# An antibody Fv at the surface of a heavy-metal-associated domain

The starting design is an antibody Fv seated against the helices and loops of a heavy-metal-associated domain-containing protein from Erysipelotrichaceae. All structures here are computed, and every verdict on binding is a prediction drawn from them, with nothing measured.

Target: MKKILQLRGMMCSCCEVRVANCLRNVPGVSDAGADFHTNQAWIMCIPETSEADLKEAVRQAGYELISIKDPVFH

Starting design: VH: EVQLVQSGAEVKKPGESLKISCRGSGYISKDDLIGWVRQMPGKGLEWMGIININEGLTRYSPSFQGQVTISADKSINTAYLQWSSLKASDTAMYYCARIEFYERTLAFVLLYWGQGTLVTVSS VL: DIQMTQSPSSLSASVGDRVTITCRASQSIGRFLNWYQQKPGKTPKLLIYAASSLQSGVPSRFSGSGSGTDFTLTISSLQPEDFATYYCQQDLQRSLMSFGQGTKVEIK

Predicted starting complex, target first:
């Protein structure tokens, strides 16, 4: 399943690399990416993926997880 | 070869304004991150803040928020550090540094340094 | 804010001595800790990045260790050119990058 993470603190494309790398290391996450202009990340994950683990991964990358949302399908 | 060339030393009086510069050359980068570091006489290094020159995005250390202005002119690859009203306590060496990202380790490092600009504010 | 505290603030050592400098972060910074050397009148020079990775061109007598909050810079056999001030610096939060107060290594 796909989830959208609203972040705070990215200011460069190198920030995207750090965030995505840290997120890919979370158990249950198979892929991740980020966009510093919107300060959002996306993950592909299993339903059992821990939100606390996602929050910690974002913090360990040097950023803040604000919210987790399902993608908009309009 | 990456080079950062800073503007020359300044001798100023309290209350005067000042804008010093840091011009980069010898690199092509989508992200051009320049940080500013203060070193007061006989003291350690202090982080002031950072600018992404190409995006115009700035961030300040809390100790320097509202005390200085960091800006850039990307057409000439130059970052600036500016005071509206200098104090004697602003007497210091000011370095600019280019932040490099090492993808393998995800480290951000201050790899290339300007030569420093000595600012003297006599009371 | 992440505060970095170095210990000691200064030390005296002889050529050939093993020198150890510690750095403590006020909160966990993972491996996002760098070490710099500064000689009087000179710009800082990167020595170690990512806690333990040696920067290109830096002698192998320099090594770093640690993760989380406690980090160590070691000089295995001090050389005359190593008398300088050493700074740790966290790069976890780029807008809040912070340096330790420095450790001056002097001739005994």
């Amino acid at each position: 399943m796909k989830k959208i993470l609203q972040l705070r603190g990215m200011m460069c494309s190198c920030c995207e690399v750090r965030v995505a790398n840290c997120l890919r290391n979370v158990p249950g996450v198979s892929d991740a990416g980020a966009d510093f202009h919107t300060n959002q990340a996306w993950i592909m994950c299993i339903p059992e993926t821990s939100e606390a683990d996602l929050k910690e991964a974002v913090r360990q990358a040097g950023y803040e997880l604000i919210s987790i949302k399902d993608p908009v399908f309009h | 070869e990456v080079q950062l060339v800073q503007s020359g030393a300044e001798v100023k009086k309290p209350g005067e304004s000042l804008k010093i510069s840091c011009r980069g050359s010898g690199y092509i980068s989508k992200d051009d991150l320049i940080g500013w570091v203060r070193q007061m006489p006989g003291k350690g290094l202090e982080w002031m803040g950072i600018i992404n020159i190409n995006e115009g995005l700035t961030r300040y250390s809390p100790s320097f928020q509202g005390q200085v202005t960091i800006s850039a002119d990307k057409s000439i690859n130059t970052a600036y550090l500016q005071w509206s009203s200098l104090k004697a306590s602003d007497t210091a060496m000011y370095y600019c540094a280019r932040i490099e990202f090492y993808e393998r380790t995800l480290a951000f490092v201050l790899l290339y340094w300007g030569q420093g600009t000595l600012v003297t504010v006599s009371s | 804010d992440i505060q970095m505290t170095q210990s000691p603030s200064s030390l005296s050592a002889s050529v050939g001595d093993r020198v150890t400098i510690t750095c403590r972060a006020s909160q966990s910074i993972g491996r996002f800790l760098n070490w710099y050397q500064q000689k009087p009148g000179k710009t800082p020079k990167l020595l170690i990045y990512a806690a333990s990775s040696l920067q290109s061109g830096v002698p192998s007598r320099f090594s770093g260790s640690g993760s989380g909050t406690d980090f160590t810079l070691t000089i295995s056999s001090l050389q005359p050119e190593d008398f300088a001030t050493y700074y740790c610096q966290q790069d976890l939060q780029r807008s809040l990058m912070s340096f330790g107060q420095g450790t001056k290594v002097e001739i005994k």

Heavy- and light-chain residues carry the prefixes H: and L:, while target residues carry none. Numbering is sequential along each chain and follows no antibody scheme.

CDR-H1 meets the target's Cys12, Ser13 and Cys14, while CDR-H2 covers Met11, Phe36 and His37. CDR-H3 lies along the helix bearing Val17, Arg18 and Asn21. The light chain also engages Arg18 and reaches the stretch from Arg59 to Tyr63. Each design is made from the running best, initially this Fv, and compared with it.

## The contact surfaces of CDR-L3 and CDR-H2

The predicted affinity class for L:p.Leu92Tyr is compromised. In CDR-L3, leucine rests on Gln60 and Gly62 and hydrogen-bonds to Arg18 through its backbone. Tyrosine keeps these contacts and adds packing and hydrogen bonds with Arg59. The contacts do not explain the decline, which shows that extra hydrogen bonds need not help.

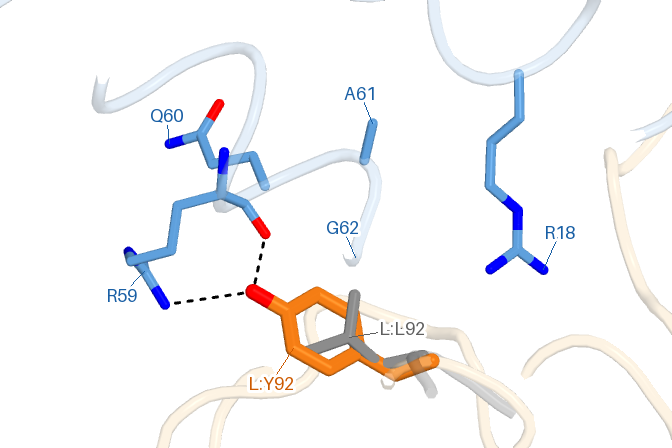
L:p.Leu92Tyr near Arg18 and Arg59 to Gly62, with the old side chain gray, the new one orange and target residues blue. Only one of the repeated predictions is pictured each time, with dashes for its possible hydrogen bonds; the discussion ignores those that don't recur across predictions.

Against the running best, H:p.Asn52Leu is predicted to bind equivalently. This CDR-H2 position trades a hydrogen bond to the Met11 backbone for nonpolar contact with Met11, Cys12 and Phe36. The two kinds of interaction appear to be worth about the same, and asparagine stays.

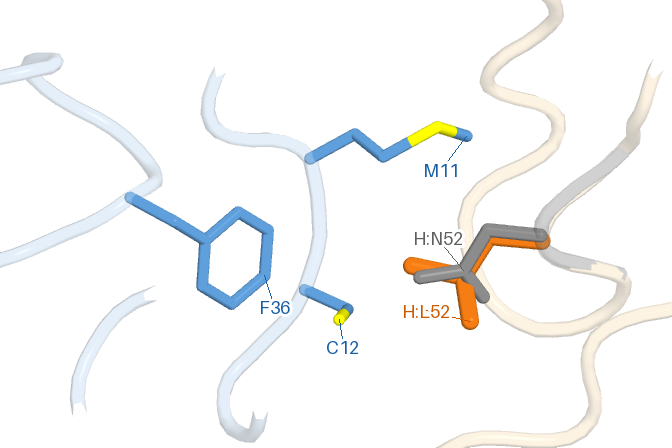
H:p.Asn52Leu beside Met11, Cys12 and Phe36.

## CDR-H3 and the cysteine-bearing helix

For H:p.Phe108Tyr, the model reports impaired binding. Phenylalanine lies against Cys12, Cys14 and Arg18. Tyrosine gains hydrogen bonds to the backbone of Cys14 and Cys15 but leaves Cys12, while L:Arg94 picks up Met11. Burying a hydroxyl here may cost more than its bonds repay.

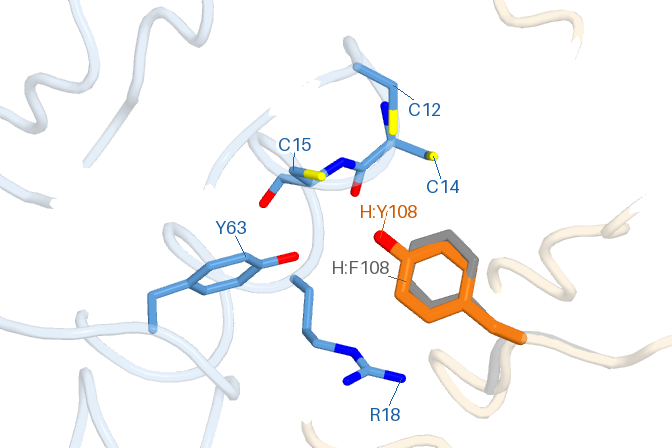
H:p.Phe108Tyr among Cys12, Cys14, Cys15, Arg18 and Tyr63.

The computed effect of H:p.Phe101Gly on binding is a reduction. The ring covers Cys14 and Val17, whereas glycine makes no lasting contact. H:Asp31 also loses Cys14 and H:Ile50 loses Met11, although L:Gln27 gains a bond to Arg59 and L:Arg94 meets Arg18. The ring probably both buries nonpolar surface and steadies neighbouring loops.

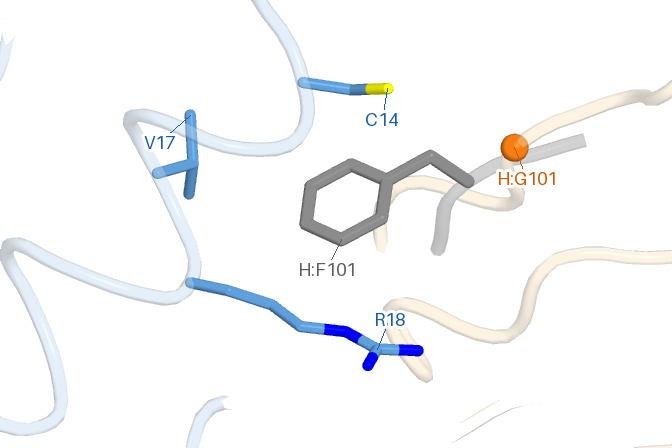
H:p.Phe101Gly beside Cys14, Val17 and Arg18.

## The light-chain edge at Arg59

After L:p.Ser28Glu, predicted binding remains comparable. Both residues hydrogen-bond to Arg59 through the CDR-L1 backbone, and glutamate forms no salt bridge. A main-chain contact can plausibly survive a change of side chain, and serine is retained.

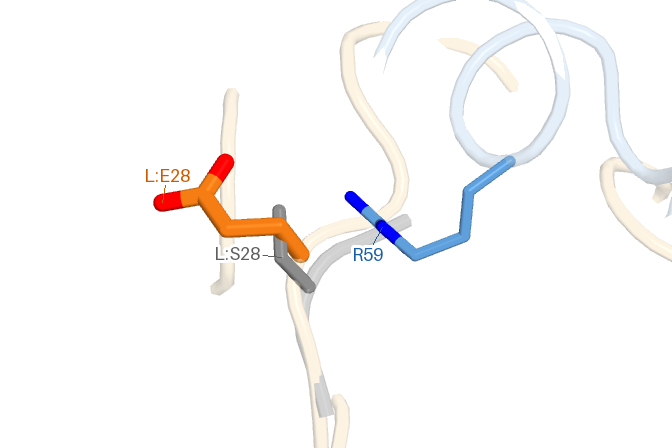
L:p.Ser28Glu next to Arg59.

## Heavy-chain packing from Cys12 to Asn21

With H:p.Leu33Trp and H:p.Leu106Phe together, the predicted affinity class is severely compromised. H:Leu33 normally touches Cys12, while H:Leu106 lies on Arg18 and Asn21 and bonds to Arg18 through its backbone. The variant cannot be placed reliably on the target, so its contacts are unknown. Crowding by the larger rings is possible, but neither can be blamed individually.

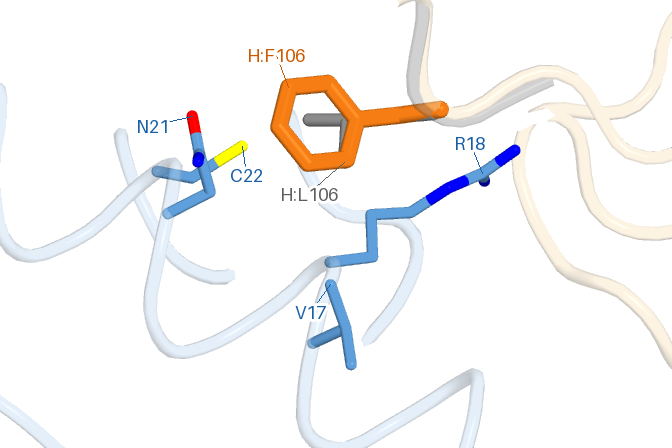
H:p.Leu106Phe, overlaid on the earlier design's pose, near Val17, Arg18, Asn21 and Cys22.

H:p.Phe108Ile is predicted to bind more weakly than the running best. Isoleucine keeps the contact with Arg18 but reaches neither Cys12 nor Cys14, and H:Asp31 stops packing against Cys14.

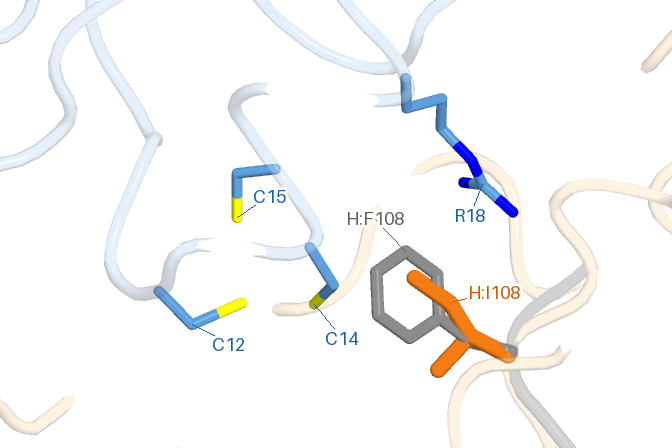
H:p.Phe108Ile facing Cys12, Cys14, Cys15 and Arg18.

The model's verdict on H:p.Phe108Leu is essentially unaltered binding. Leucine gives up the same contacts as isoleucine, so those losses alone cannot explain the previous result. Isoleucine branches closer to the backbone and may fit the loop less comfortably. Phenylalanine remains in place.

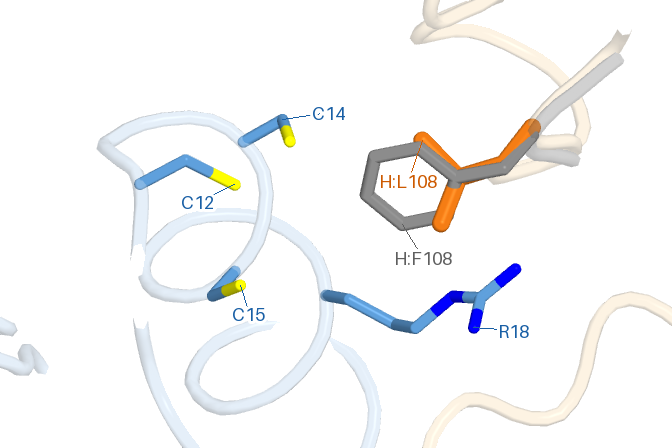
H:p.Phe108Leu facing Cys12, Cys14, Cys15 and Arg18.

The joint effect of H:p.Asp31Tyr and H:p.Phe101Asp is a large reduction in predicted binding. H:Asp31 hydrogen-bonds to Ser13 and to the backbone of Ser13 and Cys14, as suits a carboxylate at the start of a helix. Tyrosine only packs against Cys12 and Cys14, while aspartate at H:101 keeps Cys14 but loses Val17.

The disturbance spreads to Arg18, which gains contact with L:Arg94 but loses H:Phe108 and its bonds to L:Asp91, including a salt bridge. Either mutation could be responsible.

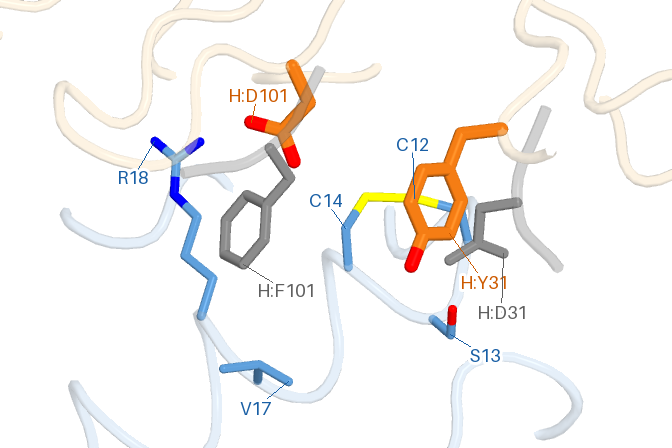
H:p.Asp31Tyr and H:p.Phe101Asp around Cys12, Ser13, Cys14, Val17 and Arg18.

After H:p.Phe101Ser and H:p.Ala107Gly, modelled binding deteriorates sharply. Serine has no stable hold where the ring covered Cys14 and Val17, and H:107 only grazes Arg18 in either form. H:Asp31 loses Cys14, and H:Phe108 loses Arg18. The missing ring is a likely contributor, though glycine may also loosen CDR-H3.

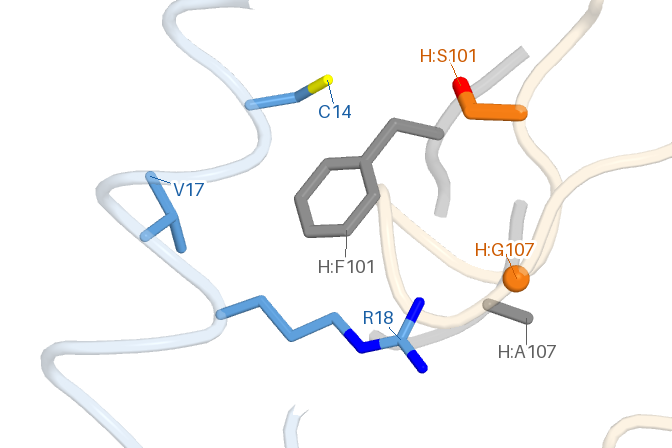
H:p.Phe101Ser and H:p.Ala107Gly near Cys14, Val17 and Arg18.

## The light chain in and behind the interface

The predicted affinity class for L:p.Leu96Asp is improved. Neither residue at this CDR-L3 position makes steady contact with the target. However, H:Arg59 gains a hydrogen bond to the Met10 backbone, and L:Arg94 now packs on Met11. The effect seems indirect, perhaps because the new negative charge helps position these binder arginines. This design becomes the running best.

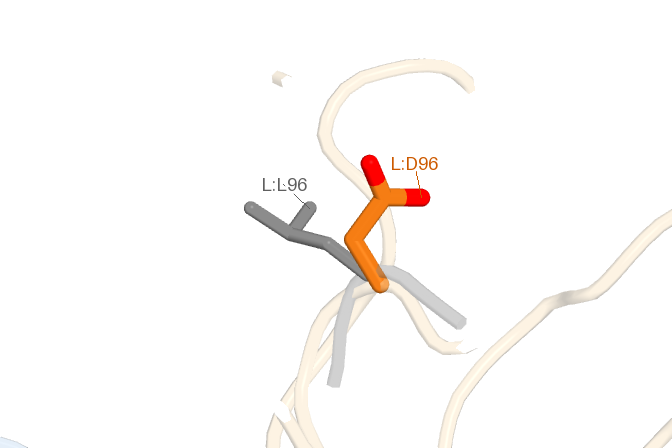
L:p.Leu96Asp, with no target residue near enough to be shown.

Compared with this running best, L:p.Phe32Leu is equivalent in predicted binding. Both side chains rest against Arg18, which suggests that nonpolar contact suffices at this CDR-L1 position without an aromatic ring. The mutation is not carried forward.

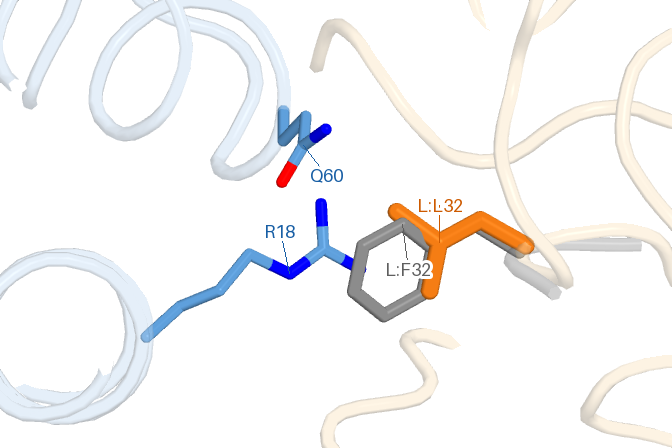
L:p.Phe32Leu beside Arg18 and Gln60.

## The patch around Met11

For H:p.Ile50Gly with H:p.Leu57Lys, the model reports greatly impaired binding. Isoleucine packs on Met11, which glycine scarcely reaches. Lysine preserves leucine's contacts with Met11 and Phe36 but brings a charge to a nonpolar patch. A cavity, a poorly solvated charge or both could account for the loss.

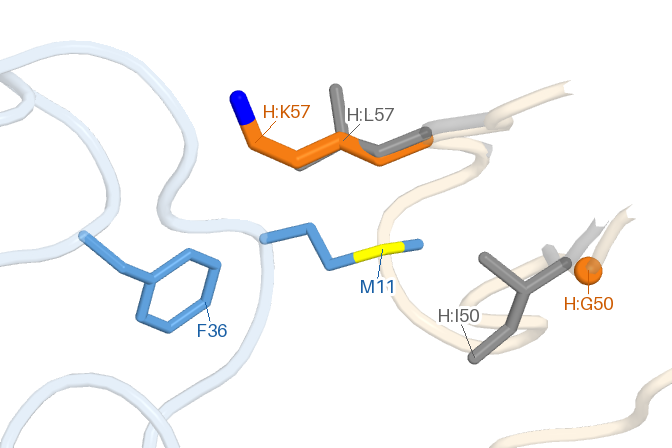
H:p.Ile50Gly and H:p.Leu57Lys beside Met11 and Phe36.

The computed effect of H:p.Leu57Ile with L:p.Arg94Val on binding is an improvement. Isoleucine covers Met11 and Phe36 as leucine does. Valine keeps the Met11 contact and removes a positive charge from beside the target's Arg18, while giving up arginine's hydrogen bond to Tyr63. The bond from H:Arg59 to Met10 also disappears.

Relief of charge repulsion is a plausible reason for the gain, although neither mutation is tested alone. Both join L:p.Leu96Asp in the running best.

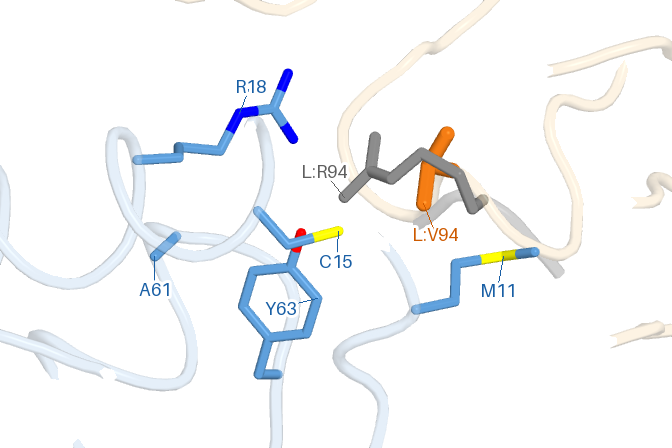
L:p.Arg94Val among Met11, Cys15, Arg18, Ala61 and Tyr63.

## Arg18 and its neighbours

Predicted binding deteriorates after L:p.Asp91Tyr. Tyrosine keeps the main-chain hydrogen bond to Arg18 but cannot replace aspartate's salt bridge. L:Gln93 gains contact with Gly62, while L:Ser28 loses Arg59. The result suggests that Arg18 favors an oppositely charged partner here.

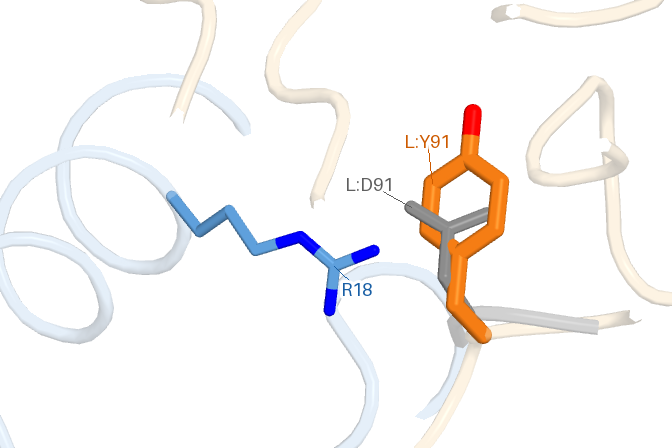
L:p.Asp91Tyr next to Arg18.

For H:p.Asp31Met with H:p.Phe108Thr, the predicted affinity class is compromised. Methionine abandons aspartate's contacts from Cys12 to Cys14. Threonine replaces the ring's packing on Cys12, Cys14 and Arg18 with a hydrogen bond to Arg18. L:Ser28 also loses Arg59, and L:Val94 loses Met11. Both mutations strip contacts from the cysteines, and their shares cannot be separated.

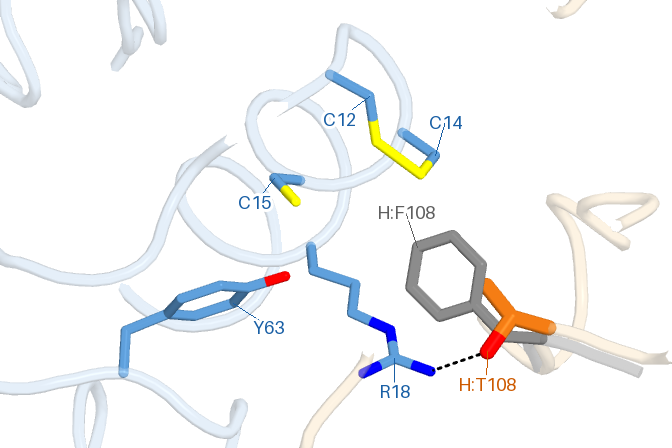
H:p.Phe108Thr facing Cys12, Cys14, Cys15, Arg18 and Tyr63.

The pair H:p.Phe101Met and L:p.Ser28Leu is predicted to bind more weakly than the running best. Methionine still touches Cys14 and Val17, and leucine keeps the backbone bond to Arg59. Only the contact of H:Glu103 with Val17 is lost. A flexible chain may cover the helix less well than a ring, but the leucine could also contribute.

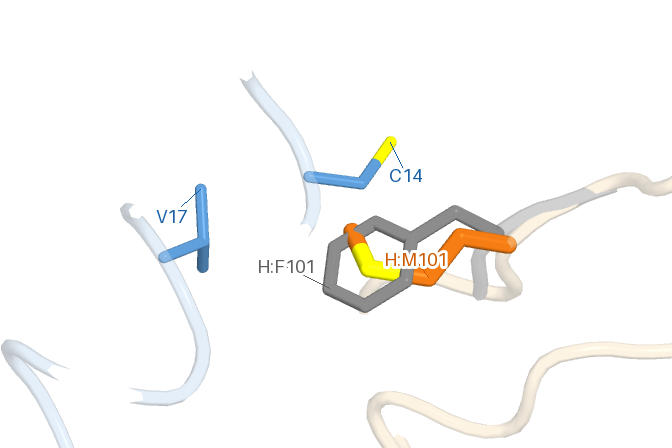
H:p.Phe101Met beside Cys14 and Val17.

## What the target asks of a binder

The best design overall carries L:p.Leu96Asp, H:p.Leu57Ile and L:p.Arg94Val. It is predicted to bind far better than the starting Fv, with a confidently modelled interface.

Final design: VH: EVQLVQSGAEVKKPGESLKISCRGSGYISKDDLIGWVRQMPGKGLEWMGIININEGITRYSPSFQGQVTISADKSINTAYLQWSSLKASDTAMYYCARIEFYERTLAFVLLYWGQGTLVTVSS VL: DIQMTQSPSSLSASVGDRVTITCRASQSIGRFLNWYQQKPGKTPKLLIYAASSLQSGVPSRFSGSGSGTDFTLTISSLQPEDFATYYCQQDLQVSDMSFGQGTKVEIK

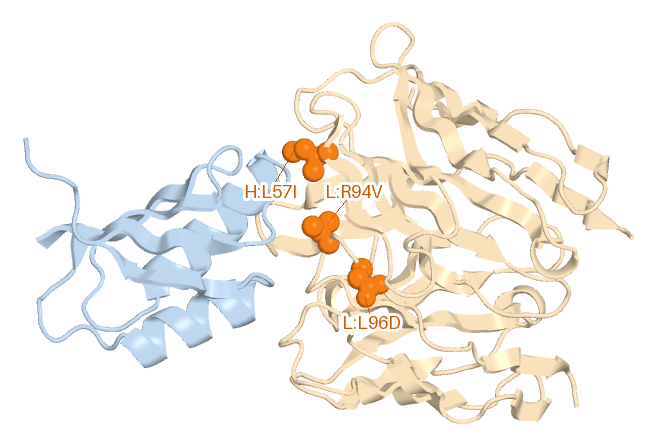
The final complex, with the target pale blue, the binder pale orange and side chains that differ from the start shown as orange spheres.

Around Arg18, the predictions favor an acidic partner at L:Asp91 and nonpolar contact from phenylalanine or leucine at L:32 and H:108. They also favor aspartate at L:96, away from direct contact, and valine at L:94 together with isoleucine at H:57.

Along the helix, they favor the ring of H:Phe101 over Cys14 and Val17. Evidence from paired mutations also supports keeping H:Asp31 at Ser13 and Cys14, and aliphatic side chains at H:50 and H:57 around Met11. H:52 accepts asparagine or leucine, and L:28 accepts serine or glutamate.

The predictions argue against tyrosine at L:91, L:92 or H:108, isoleucine at H:108, glycine at H:101, and enlarging H:33 and H:106 together. Overall, they favor well-fitted nonpolar packing and complementary charge near Arg18 over simply adding hydrogen bonds.